Scientist: The target is the outer membrane protein assembly factor BamD from Treponema, possibly a single domain of it: MKVTSIKKIFITLALAAVFASCASTPKEIPQDLTAQELIQKGQTEFENGRYKASLRYYNAVTERFAGEPAVYVEATYEIGHLFMKQKKYDKAEAVFQDLIDLYAAAQPGTLPGSYRKLSELEMEKIQAKKQ

The starting binder is a nanobody, numbered sequentially along its chain: QVQLVESGGRLVQTGGSLRLSCAASGDTSGTVIMGWFRQAPGKEREFVAAILGRTGLTYYADSVAGRFTISRDNAKNTVALQMNSLKPEDTAIYYCAAVVRLPSGPIVFYWGQGTQVTVSS

Structure prediction before any mutation:
């Protein structure tokens, strides 16, 4: 903000700030966040109905922690769930089916098993919606 | 049947980079995942990287995450593995794999011939 009547302030510069009201989360998500912190931020944005921002946090998990099975399958499942909430059933189906196929190809015990069953249940919900 | 042909394996120095390529041909319908595995001397074949067929999401073994990048070009039916910050322990034969779901339901793997990567100190 610039004050025309008096010359101050940092204020203002804004910088930047002037257009800071966001329709979406800033593009740069801090690189030092843990997987757990990213997941929590994704959940918070989801609960507040900010689905684009939620997706960005979950994508950051799948991109940055693609070598950590538990957080990877959790974040991938949440991306599918996010599409379900938005009623984007074709996109949700693609995510859940990819996850089911990953479990089918993986060696037993290399992935946490809960997200396979959750994905199968979500696929059943999608098929019921197509009736 | 899917046929897979790898290329790009060679000798590189520690810290170097290398790009492997895999061309897929034949009946690629039913392919649900493409990926890379590797086998070091005296060891079991181990998973390296995969790309999921519908979403394009990528998944990596912990030992290579952050250093290797899998990508695909659907127009050319190719999958690539960009390997950066190579270490001697990355020395192995690298195999391209296609994971196919048969119409009857089972998952099967098709493998390429392998390409040798050697990382010297």

Colleague: Every structure and every change in binding here is computed rather than measured.

Scientist: The binder's Thr31 in CDR1, and Pro106 and Val108 in CDR3, have no steady contact with the target. Is it correct that T31V/P106D/V108T is predicted to outperform the starting design?

Colleague: Correct; it does, and it becomes the reference. The new residues make no steady contact either, so the interface doesn't explain the gain, and no single substitution can take the credit.

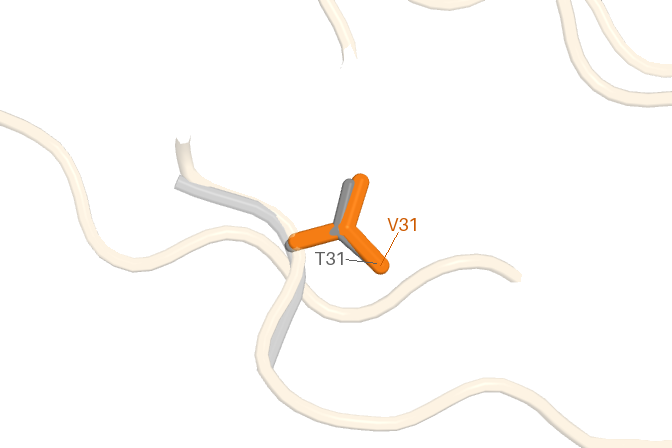
T31V, with no target residue near enough to draw; close-ups show old side chains in gray, new ones in orange and target residues in blue. In every panel, a dashed line is a polar contact in that particular model; a bond that most other predictions lack is treated as absent in the text.

Scientist: The binder's Phe109, in CDR3, rests against the target's Ala105. Does F109V raise, lower or preserve predicted binding?

Colleague: It lowers it sharply, and the variant has no reliable placement on the target. Valine may be too short to cover the small helical alanine as the ring does.

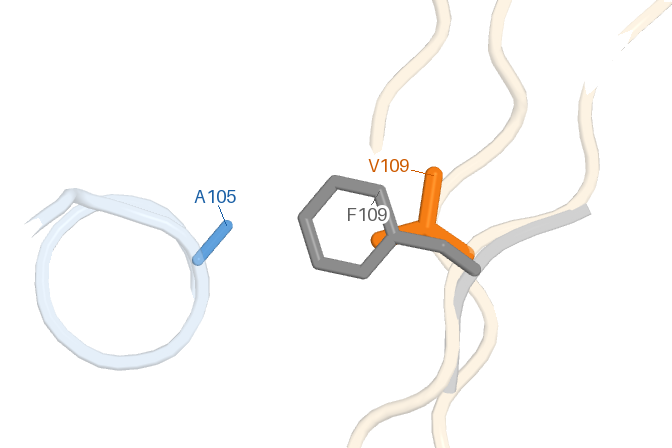
F109V beside the target's Ala105.

Scientist: The binder's Arg101, also in CDR3, forms a salt bridge with the target's Asp101. In the model, does R101L tighten or loosen the complex?

Colleague: It loosens it greatly. Leucine only grazes Asp101 and cannot pair with its charge. The binder's Arg54 gains salt bridges to the target's Asp98 and Asp101, but apparently cannot make up the loss.

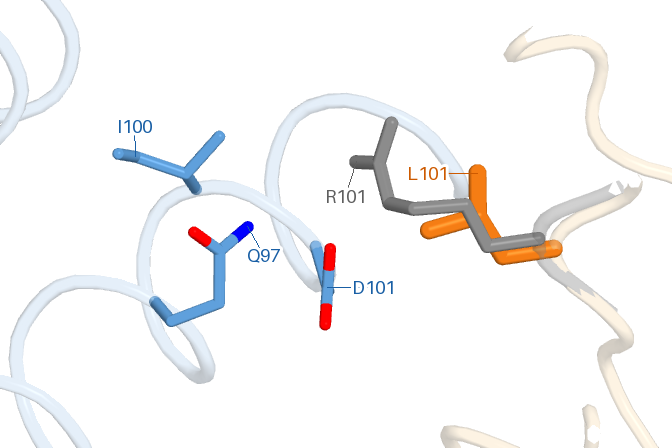
R101L with the target's Gln97, Ile100 and Asp101.

Scientist: The binder's Leu57, in CDR2, just brushes the target's Thr62, Tyr72 and Thr76. Is L57A expected to outperform the reference?

Colleague: No; it is predicted to underperform badly. Alanine keeps only a faint contact with Tyr72. Leucine may fill space or support the loop more than its light contacts suggest.

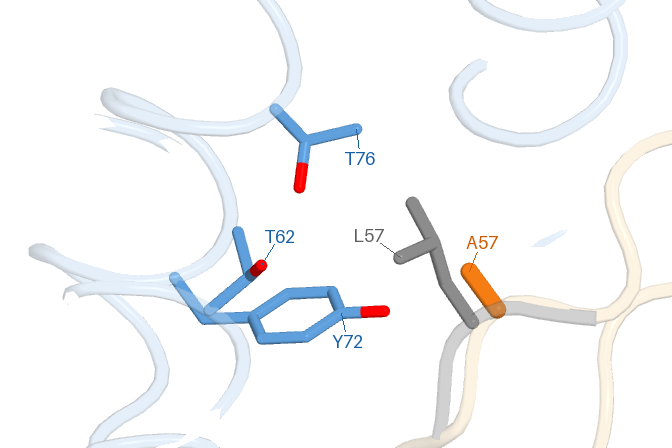
L57A with the target's Thr62, Tyr72 and Thr76.

Scientist: The binder's Arg54, in CDR2, lies against the target's Ala94, Gln97 and Asp98, with a backbone hydrogen bond to Asp98. Does R54E raise, lower or preserve computed binding?

Colleague: It lowers it. Glutamate keeps the packing and the hydrogen bond, so the likely cost is a negative charge placed beside the target's aspartates.

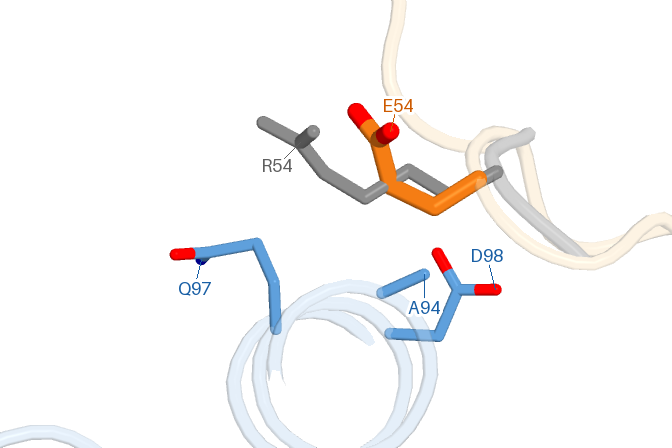
R54E with the target's Ala94, Gln97 and Asp98.

Scientist: Next door, the binder's Gly53 hardly meets the target's Asp98. Does G53L tighten or loosen the modelled complex?

Colleague: It tightens it, and this variant becomes the reference. Leucine itself still only skims Asp98. However, the binder's Arg54 gains salt bridges to the target's Asp98 and Asp101, this time with the binder's Arg101 retained, while its Thr55 stops packing against Asp98. Replacing a flexible glycine may steady the loop with Arg54 facing the acidic patch.

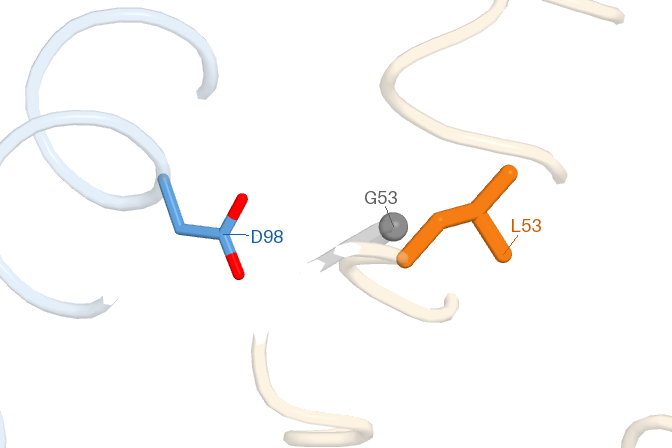
G53L beside the target's Asp98.

Scientist: The binder's Tyr59, in CDR2, sits against the target's Tyr72, Leu102 and Leu111. Is it correct that Y59L is predicted to beat the reference?

Colleague: Incorrect; it underperforms. Leucine still meets Tyr72 and Leu102 but loses Leu111, and new packing between the binder's Ile107 and the target's Ala105 doesn't compensate. The longer aromatic side chain probably spans this hydrophobic patch better.

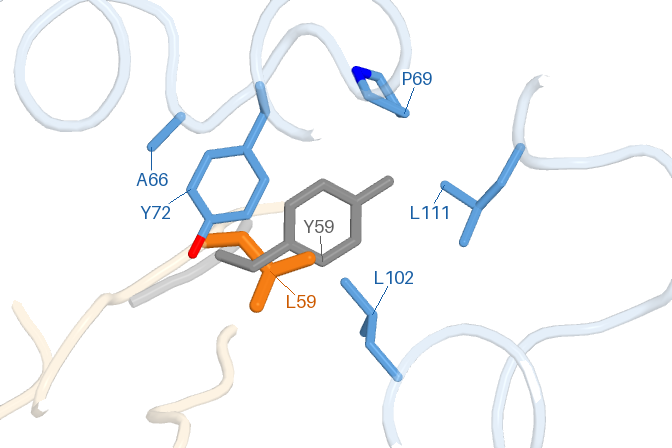
Y59L with the target's Ala66, Pro69, Tyr72, Leu102 and Leu111.

Scientist: In the binder's CDR3, Ile107 grazes the target's Asp101 and Ala104, Thr108 has no steady contact, and Phe109 covers the target's Ala105. Does I107V/T108V/F109D raise, lower or preserve predicted binding?

Colleague: It lowers it steeply, leaving no convincing bound arrangement. I suspect F109D, which puts a charge at a nonpolar contact where valine was already costly, but the substitutions can't be separated here.

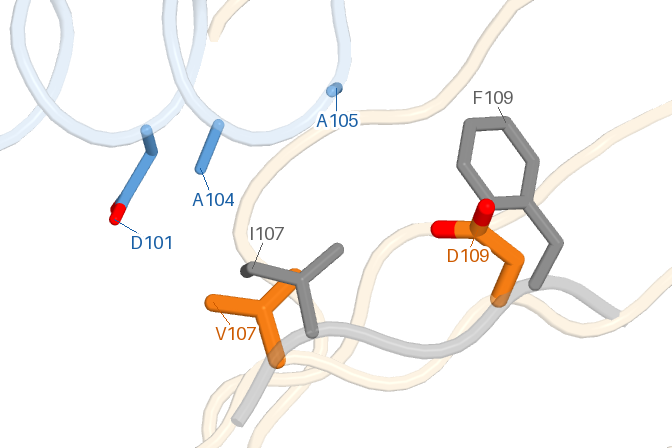
I107V and F109D with the target's Asp101, Ala104 and Ala105.

Scientist: The binder's Leu52 presses on the target's Asp98 and Leu102, its Leu57 has the light contacts we discussed, and its Val99 meets the target's Ala105. In the model, does L52I/L57Q/V99R tighten or loosen the complex?

Colleague: It loosens it greatly, and the binder's position becomes uncertain. Arginine could crowd the helix, glutamine adds polarity and isoleucine changes the packing shape. Any of them might be responsible.

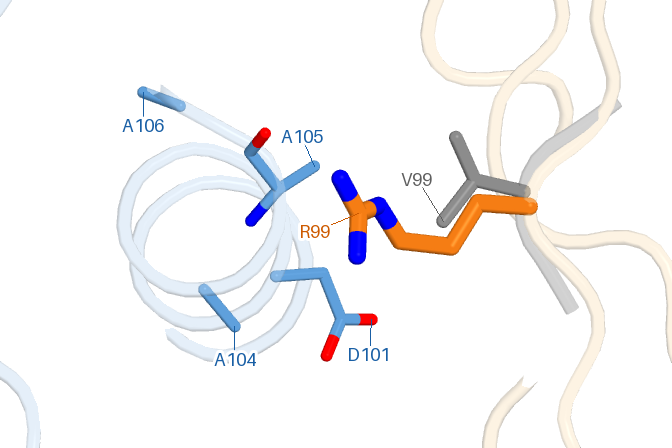
V99R, laid onto the earlier design's pose, with the target's Asp101, Ala104, Ala105 and Ala106.

Scientist: The binder's Arg54 now pairs with the target's Asp98 and Asp101, besides its packing and backbone hydrogen bond. Is R54I expected to outperform the reference?

Colleague: No; predicted binding is far weaker, with no dependable pose. Like glutamate, isoleucine cannot form those salt bridges, and its branching near the backbone may also disturb the loop. Together, the variants suggest that this spot prefers a long, positive side chain.

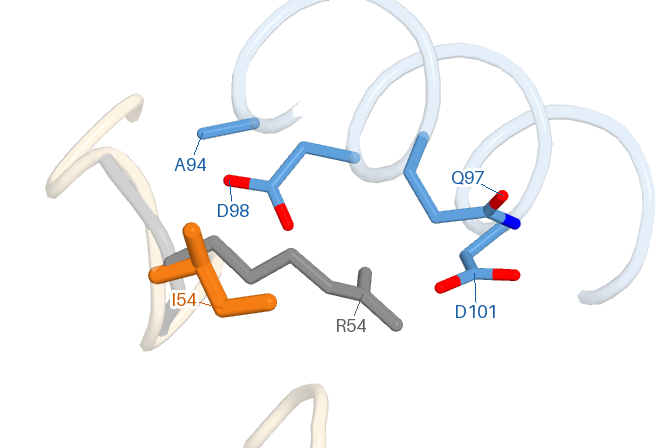
R54I, laid onto the earlier design's pose, with the target's Ala94, Gln97, Asp98 and Asp101.

Scientist: The binder's Leu57 still only brushes the target's Thr62, Tyr72 and Thr76. Does the larger side chain of L57W raise, lower or preserve computed binding?

Colleague: It lowers it by a wide margin, and no trustworthy complex emerges. Tryptophan may be too bulky for a space that alanine underfills.

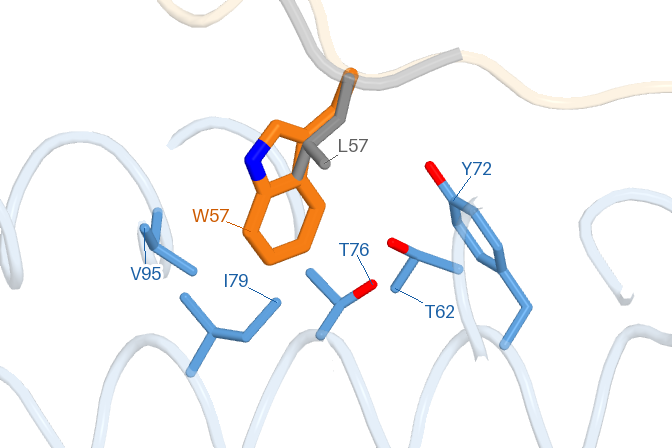
L57W, laid onto the earlier design's pose, with the target's Thr62, Tyr72, Thr76, Ile79 and Val95.

Scientist: L57S puts a small polar side chain beside those same target threonines and tyrosine. Does it tighten or loosen the modelled complex?

Colleague: It loosens it severely, again without a reliable pose. Serine could hydrogen-bond to such neighbors in principle, but like alanine it gives up nonpolar bulk that seems to matter.

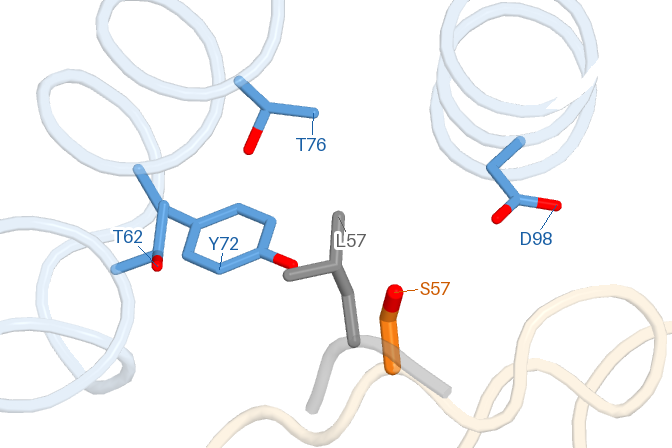
L57S with the target's Thr62, Tyr72, Thr76 and Asp98.

Scientist: The binder's Ser29, in CDR1, has no steady contact, its Leu53 skims the target's Asp98, and its Phe109 rests on the target's Ala105. Is it correct that S29P/L53S/F109Y is predicted to outperform the reference?

Colleague: Incorrect; it falls far short. Pro29 makes no steady contact, Ser53 still skims Asp98, and Tyr109 trades the packing for a hydrogen bond to the backbone of Ala105. That trade may be unfavorable, serine may undo the benefit of Leu53, or proline may strain CDR1. This variant can't tell us which.

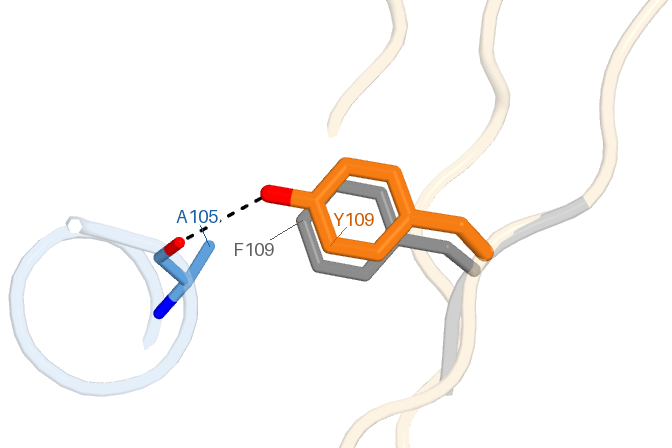
F109Y beside the target's Ala105.

Scientist: L57I keeps the size and hydrophobicity of the binder's leucine near the target's Thr62, Tyr72 and Thr76. Does it raise, lower or preserve predicted binding?

Colleague: It lowers it sharply, and the binder can't be placed with confidence. Since smaller, larger and differently branched side chains all lose, leucine's particular shape probably matters, though its faint contacts don't show why.

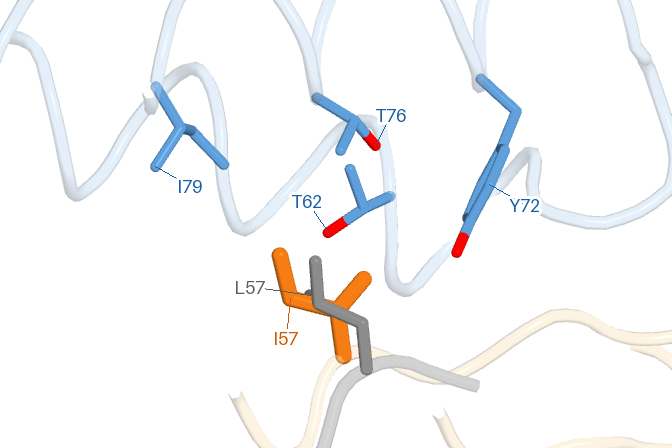
L57I with the target's Thr62, Tyr72, Thr76 and Ile79.

Scientist: The binder's Met34, in CDR1, has no steady contact with the target. In the model, does M34F tighten or loosen the complex?

Colleague: It tightens it, and this variant becomes the reference. Phe34 makes no steady contact either, but the binder's Thr55 regains its packing against the target's Asp98. This position usually points into a nanobody's core, so the ring may help by supporting the binding loops from behind.

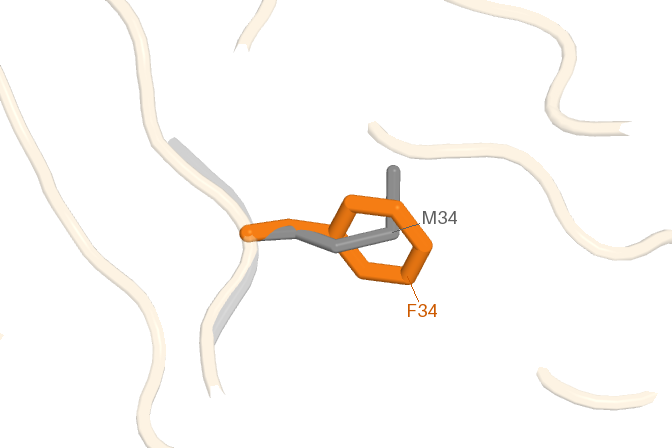
M34F, with no target residue near enough to draw.

Scientist: Which design comes out best overall?

Colleague: That one, carrying T31V/M34F/G53L/P106D/V108T. It is predicted to bind far better than the starting design, with a confidently modelled interface: QVQLVESGGRLVQTGGSLRLSCAASGDTSGVVIFGWFRQAPGKEREFVAAILLRTGLTYYADSVAGRFTISRDNAKNTVALQMNSLKPEDTAIYYCAAVVRLPSGDITFYWGQGTQVTVSS

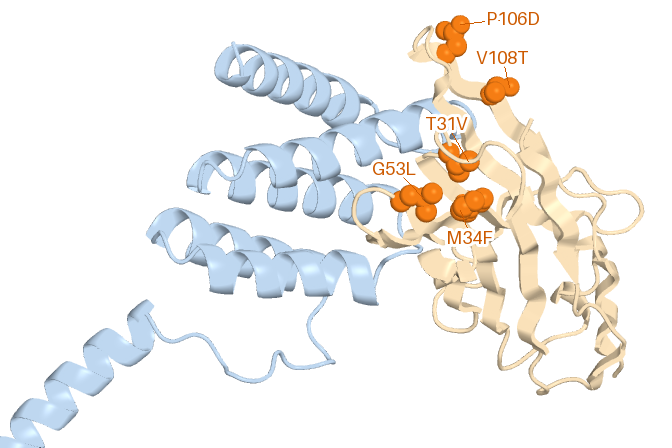
The final complex, with the target in pale blue, the binder in pale orange and side chains that differ from the start as orange spheres.

Scientist: So what does this target want from a binder?

Colleague: The predictions favor positive charge facing the target's Asp98 and Asp101, supplied by the binder's Arg54 and Arg101. They also favor well-fitted hydrophobic side chains on the binder: Tyr59 across the target's Pro69, Tyr72, Leu102 and Leu111, Phe109 on its Ala105, and leucine specifically at position 57.

Other contacts persist without being tested individually. The binder's Val32 and Ile33 meet the target's Asp101, its Leu52 meets Asp98 and Leu102, and its Val99 and Ile107 meet Ala105 and Ala104, respectively. The binder's Thr55, Thr58 and Tyr60 hydrogen-bond to the target's Asp98, Tyr72 and Ala66, in that order.

The predicted gains come from binder positions with little or no direct contact, such as Leu53 and Phe34, which may shape the loops. The predictions argue against neutralizing or reversing the interface arginines, replacing the aromatic residues at 59 and 109 with smaller ones, or assuming that a light contact like Leu57 is free to change.